The target is the NTP pyrophosphohydrolase MazG putative catalytic core domain-containing protein from Gammaproteobacteria.

Target sequence: MKFSDLEKSALQLNELYEQLEIKRYGRIWTTGELALGFVGDVGDLAKLIQANAGIRDIDDCKAKLGHELSDCLWSIIVLANKCGIDLEAEFVRNTRELAEYVSGEIGT

Starting nanobody, numbered sequentially along the chain: EVQLVESGGGLVQPGGSLRLSCAASGYTDGFSAMGWYRQAPGKGREFVAAIFRSGSLLYADSVKGRFTISRDNSKNTVYLQMNSLRAEDTAVYYCAAYVNYLGEDEYWGQGTQVTVSS

A model of the two together, with the target as the first chain:
């Protein structure tokens, strides 16, 4: 399965959310509102990481952690699309550049 | 910069038809959605119809079966075919576009008047 297949699935789901937003609120939510929702998702993820390590008590933690990681990925994919960013290309370029930098710091 | 220009409004008798056009300029990556809203005197702006990037369509219940939204991607233009017009369809019709763009997420046209009167 290619990353582009995940992007397609995320964007198809986002379009359903946009239809629901129009139906419920009369408009599509802004990129900024989506970003605020993502901040909330990151907070929930942090709490679930703590629960998975035994620091917090959250029921059904492992299933919720998997769900929350998936939501964070969805948000990043949709945000990249809304900002006109080719996420796969940026990820490949950035990880290559960081790997080169880190390798230089190690001395290889 | 994105600009939306509506046209095709006018005066029509009940049961008549009009076709609205909305030409978009200043953005070539396509819109996540384009559509129409309307505002009658003394009322808030209400959703009418939208067409999404995938080609999916959404209509307000009040216009289903009477209005048809379509687009011509080669001209970056969205159309609203309005049939079986009723007095309650009288409003200023606004084109809206939802873009993939950092900053402004939505753009609006200036509006075109549709009047349905005997």

Every structure and every effect on binding described here is computed rather than measured.

The first mutant is S32H/Y98R. In the starting nanobody, S32 of CDR1 grazes target E18, and Y98 of CDR3 rests against target I28. Relative to this parent, the pair is predicted to reduce binding sharply. The mutant cannot be placed reliably on the target, so its contacts are unknown. A charged arginine may be a poor partner for isoleucine, but the histidine could also be responsible. Neither mutation is kept.

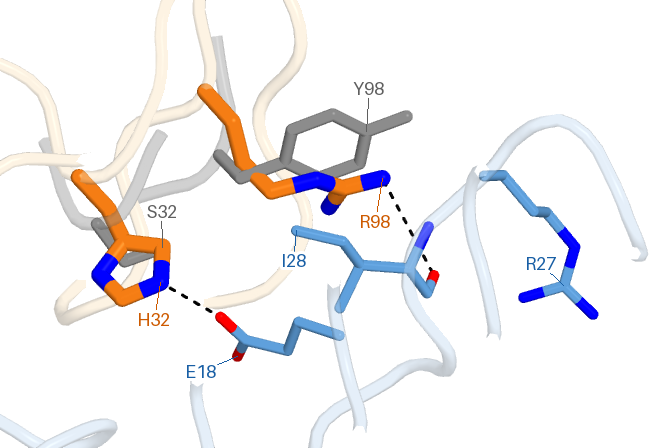
Y98R and S32H near target E18, R27 and I28, with old side chains in gray, new ones in orange and target residues in blue. Dashes in these pictures mark polar contacts in a single prediction; only those that persist from model to model count as bonds in the text.

A33I/D105E changes A33 of CDR1, which only brushes target I28, and D105 of CDR3, which lies against target T30 and T31 and hydrogen-bonds to the latter's backbone and side chain. Introduced into this binder, the pair is a predicted improvement and becomes the parent. I33 packs against target E18 and I28. E105 keeps the bonds and packing with target T31, though not the T30 contact, and binder S54 loses its backbone hydrogen bond to target E15. Isoleucine plausibly fills space that alanine leaves empty, although the two mutations are not tested separately.

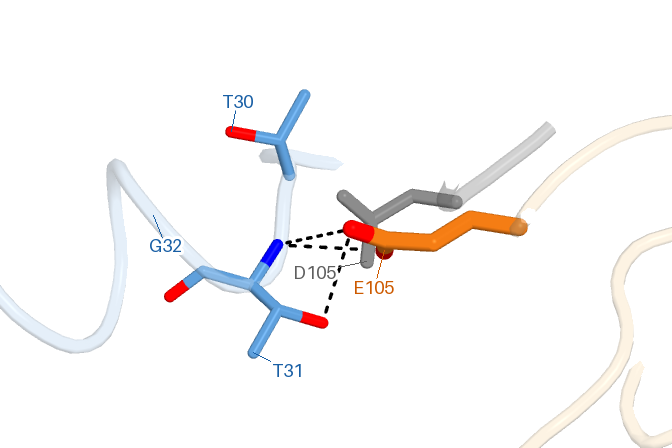
D105E beside target T30, T31 and G32.

S56R/Y98F replaces a CDR2 serine that hydrogen-bonds to target E15 and removes the hydroxyl from the tyrosine lying on target I28. The computed result is probably a large loss in affinity, and the parent stands. No dependable complex emerges. Arginine near glutamate looks attractive, but it may be too long for a site that serine already reaches; the missing tyrosine hydroxyl could matter too.

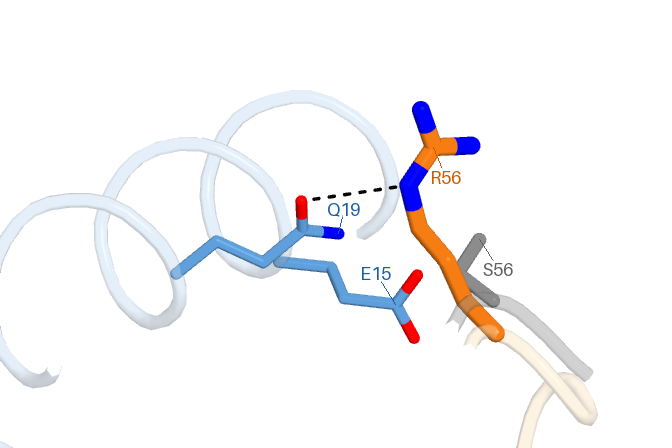
S56R beside target E15 and Q19.

In S54R/Y101L, the original CDR2 serine hydrogen-bonds to target E15, while the CDR3 tyrosine touches target C83 and forms a backbone-to-backbone hydrogen bond with target K82. In silico, these mutations should greatly lower affinity, and they are dropped. The binding geometry is too uncertain to interpret, though arginine may crowd the close approach of CDR2 to the target helix.

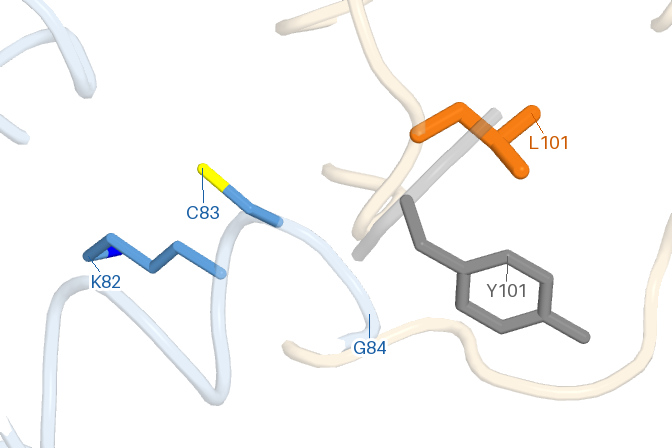
Y101L beside target K82, C83 and G84.

L58Y/Y101M alters the same tyrosine, along with a CDR2 leucine nestled against target Q19 and I22. Its modelled effect is to weaken binding severely, so the parent is retained. With no trustworthy structure, the cause remains open. One possibility is that a rigid aromatic ring does not fit where leucine meets the helix.

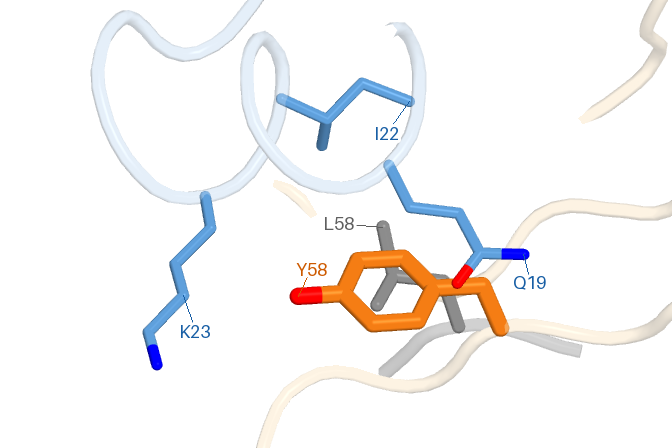
L58Y beside target Q19, I22 and K23.

F52L/N100F removes a ring from CDR2 and adds one to CDR3. F52 lies across target E15 and Q19, while N100 hydrogen-bonds to the backbone and side chain of target N81 and leans on target K82. The pair is a major predicted setback and is discarded. No reliable binding mode is found. Leucine offers less packing surface, and phenylalanine cannot form the hydrogen bonds of an amide side chain, so either mutation could contribute.

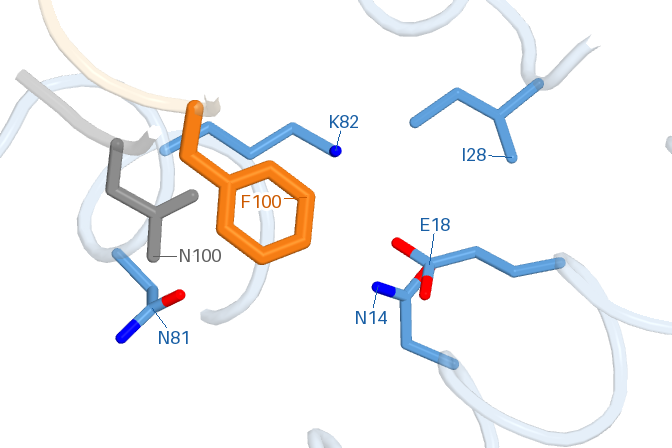
N100F with target N14, E18, I28, N81 and K82.

Y101G removes the side chain that touches target C83, at the position whose backbone bonds to target K82. The prediction is a probable gain in affinity, and this mutant becomes the parent. G101 gives up the contact with target C83 but retains the hydrogen bond. The useful interaction here thus appears to belong to the main chain, and glycine's conformational freedom may let the loop make it with less strain.

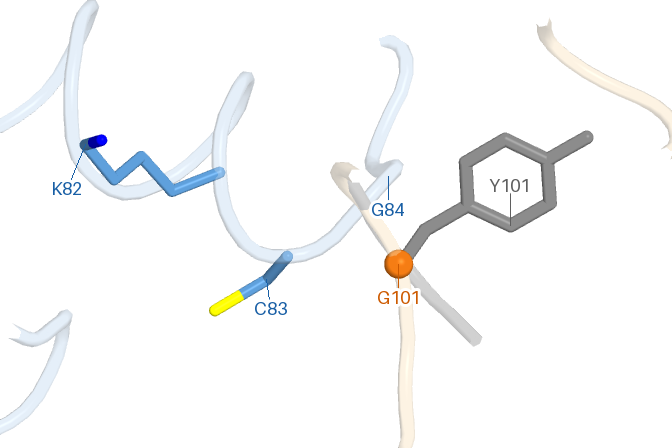
Y101G beside target K82, C83 and G84.

F52L/S56L puts leucine at two CDR2 positions, replacing the ring on target E15 and Q19 and the hydroxyl bonded to target E15. By computation, affinity should fall steeply, and the mutant is set aside. L52 still meets both partners, but L56 trades the hydrogen bond for packing on target Q19. Target K23 also loses its contact with binder L58 and its salt bridge with framework D61. Depriving a carboxylate of a donor is a likely cost, although the smaller residue at 52 may share the blame.

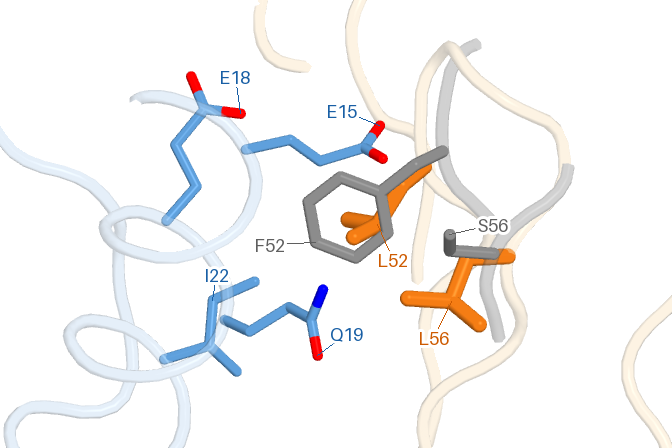
F52L and S56L beside target E15, E18, Q19 and I22.

D29S/G101Y changes a CDR1 aspartate with no lasting target contact and restores tyrosine where glycine's backbone bonds to target K82. Compared with the parent, this mutant is expected to bind less well, and it is not adopted. S29 likewise makes no stable contact, and Y101 keeps the backbone bond. The contacts do not explain the loss, but it agrees with the earlier preference for glycine.

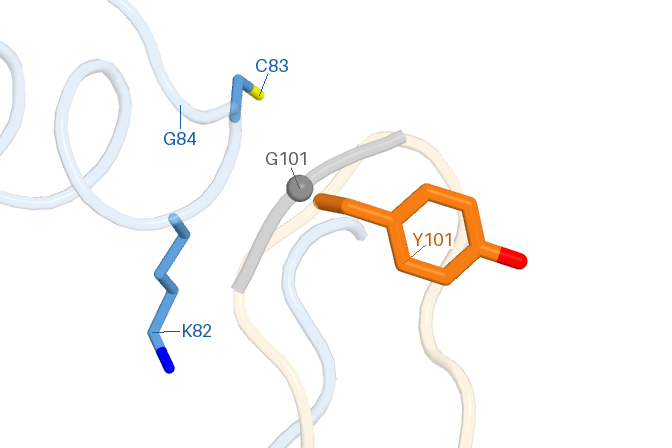
G101Y beside target K82, C83 and G84.

F52L/N100S shrinks both the residue covering target E15 and Q19 and the asparagine that, in this parent, simply rests on target K82. Together the mutations are a setback for predicted binding and are left behind. L52 and S100 keep the same partners, and binder S54 even regains its backbone bond to target E15. Smaller side chains may touch the same residues while burying less surface.

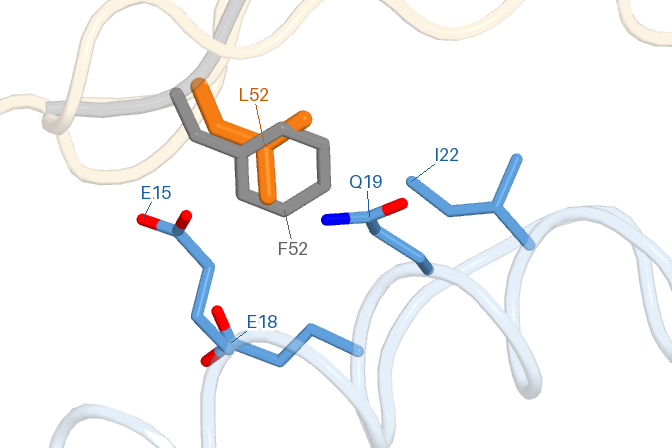
F52L beside target E15, E18, Q19 and I22.

G101I places a branched side chain at the position that bonds to the backbone of target K82. The modelling points to a probable loss in affinity, so glycine stays. I101 loses the hydrogen bond and only skims target K82. Because isoleucine branches close to the main chain, it may restrict the loop conformation that this bond requires.

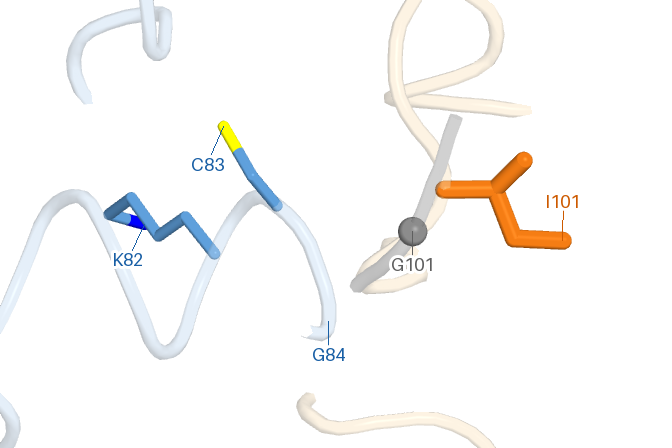
G101I beside target K82, C83 and G84.

L58E substitutes an acid for the leucine that now packs against target Q19, I22 and K23. In silico, it should lower affinity, and leucine is retained. E58 leaves target I22 and scarcely reaches the other two residues. Binder D61 loses its salt bridge to target K23, and binder S56 switches its hydrogen bond from target E15 to Q19. New packing of binder F47 on target G26 and binder F52 on target E18 apparently does not compensate. Despite the nearby lysine, this site seems to need a well-fitted nonpolar group.

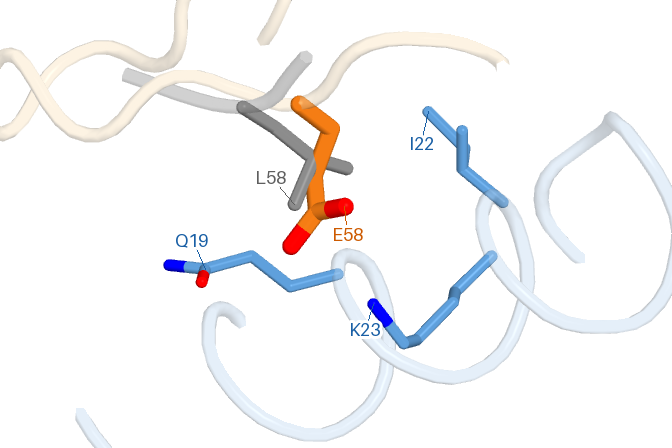
L58E beside target Q19, I22 and K23.

R53H/Y98I changes a CDR2 arginine in glancing contact with target E15 and the tyrosine on target I28. Its predicted effect is to reduce binding, leaving the parent in place. H53 and I98 keep those respective contacts, but binder N100 and G101 let go of target K82, and binder I33 leaves target E18. Meanwhile binder F52 gains target E18, and binder E104 engages target T30 and the backbone of T31. The pattern suggests that CDR3 settles into a less favorable position.

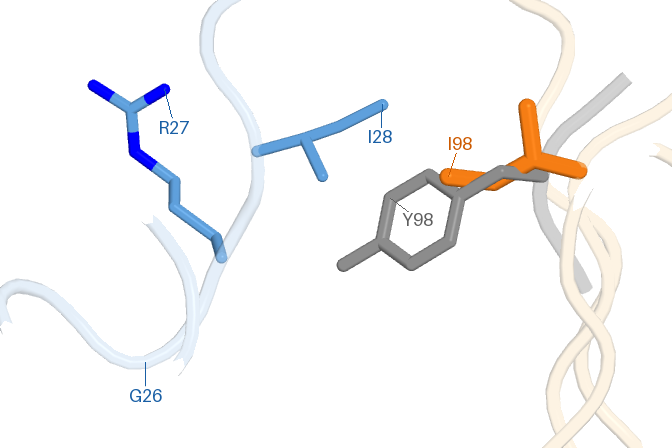
Y98I beside target G26, R27 and I28.

S54K/G101W enlarges two small residues, the serine bonded to target E15 and the glycine bonded to the backbone of target K82. In this binder, the pair is a severe setback for computed binding and is rejected. The model gives no credible arrangement of the complex. Crowding at either position is plausible, as is the loss of glycine's flexibility.

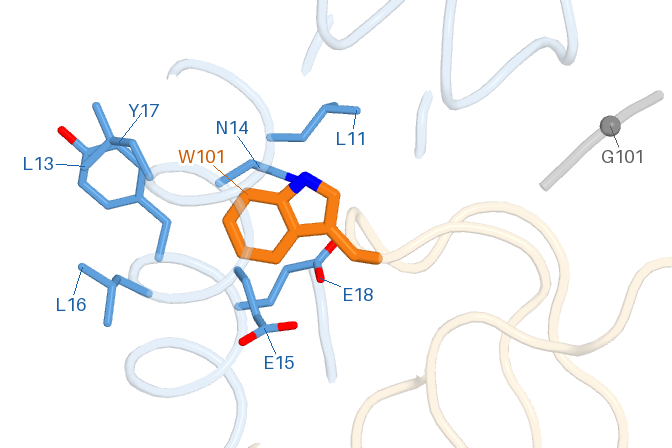
G101W, with the mutant laid onto the parent's pose, shown with target L11 and L13 through E18.

Y98I alone exchanges the ring on target I28 for a branched aliphatic group. The calculation indicates that affinity probably drops, so tyrosine remains. I98 still touches target I28, but binder I33 loses target E18. Binder E105 loses its packing on target T30 and its bond to the T31 backbone, while binder E104 forms hydrogen bonds to target T31. This mutation is therefore unfavorable even without R53H, perhaps because the tyrosine helps position neighboring residues.

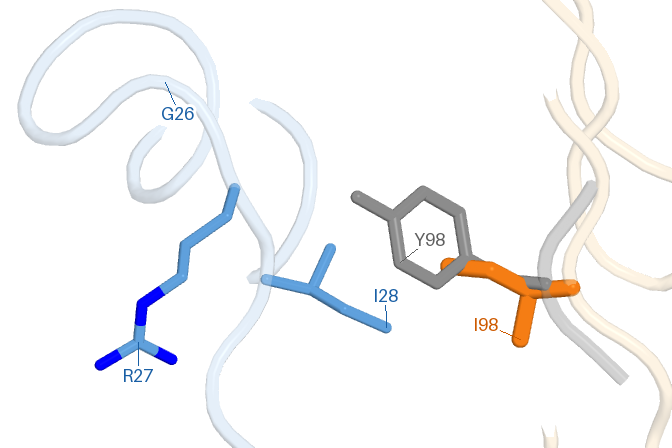
Y98I as a single mutation, beside target G26, R27 and I28.

F31I/S56T replaces a CDR1 phenylalanine that has no persistent target contact and adds a methyl group to the serine bonded to target E15. In silico, the pair should raise affinity, and it becomes the parent. I31 also makes no steady contact, T56 preserves the hydrogen bond, and packing on target E18 passes from binder I33 to F52. Threonine may hold its hydroxyl more firmly, or I31 may adjust the loops indirectly; the pair does not separate these possibilities.

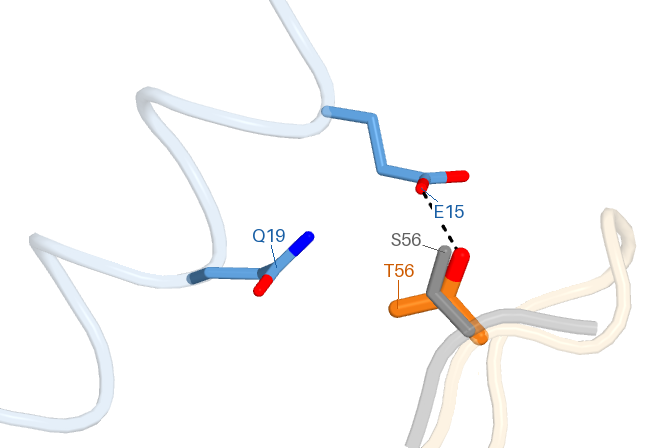
S56T beside target E15 and Q19.

Y98S/G101R trims the side chain on target I28 and adds a long, charged one where the backbone bonds to target K82. Relative to the parent, it is predicted to weaken binding and is not carried forward. S98 hardly reaches target I28 and binder E105 loses its packing on target T30, although R101 keeps the backbone bond. Lost nonpolar packing is a likely cause, possibly compounded by replacing glycine.

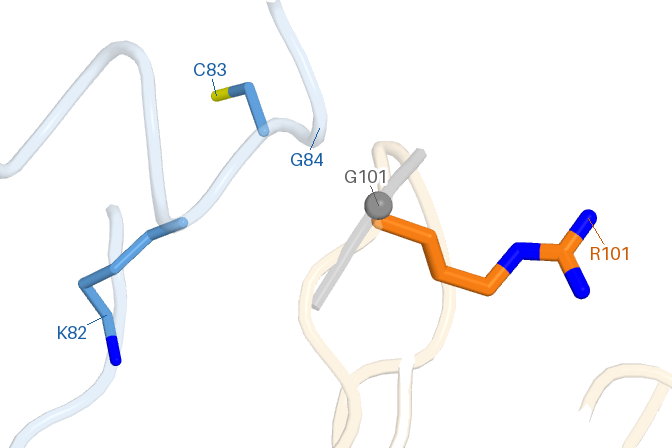
G101R beside target K82, C83 and G84.

The best design overall carries F31I/A33I/S56T/Y101G/D105E. It is predicted to bind far better than the starting nanobody, with moderate confidence in the modelled interface.

Final sequence: EVQLVESGGGLVQPGGSLRLSCAASGYTDGISIMGWYRQAPGKGREFVAAIFRSGTLLYADSVKGRFTISRDNSKNTVYLQMNSLRAEDTAVYYCAAYVNGLGEEEYWGQGTQVTVSS

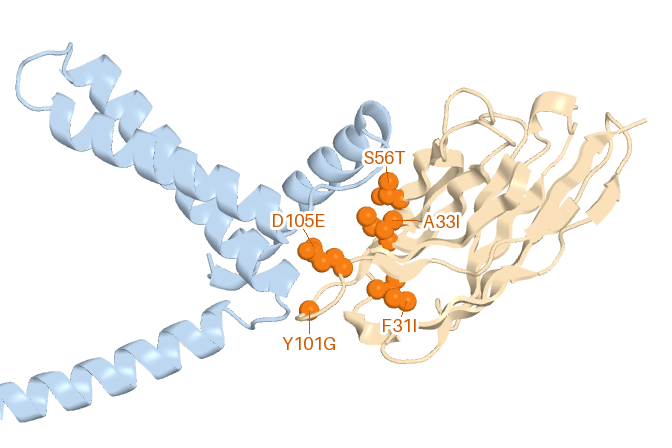
The whole final complex, with the target in pale blue, the binder in pale orange and side chains that differ from the start as orange spheres.

The predictions favor a binder that meets the target helix from E15 to K23 with small hydroxyl groups and fitted nonpolar surfaces. Binder S54 and T56 hydrogen-bond to target E15, the ring of binder F52 covers target E15, E18 and Q19, and binder L58 spans target Q19, I22 and K23. The unmutated framework also contributes, with F47 on target I22, Y37 bonded to the backbone of target G26 and D61 paired with target K23.

Target I28 is best served by tyrosine at binder position 98, accompanied by isoleucine at 33, while an acidic residue at 105, glutamate in the best design, hydrogen-bonds to target T31. At target K82 the preference is for a backbone bond from glycine at binder position 101, flanked by N100 on that lysine and L102 on target C83.

Single mutants argue against a bulky residue at binder position 101, glutamate at 58 and isoleucine at 98. Paired mutants, less conclusively, argue against long basic side chains at 54 or 56, leucine at 52 or 56, tyrosine at 58, and the other replacements tried for Y98 and N100.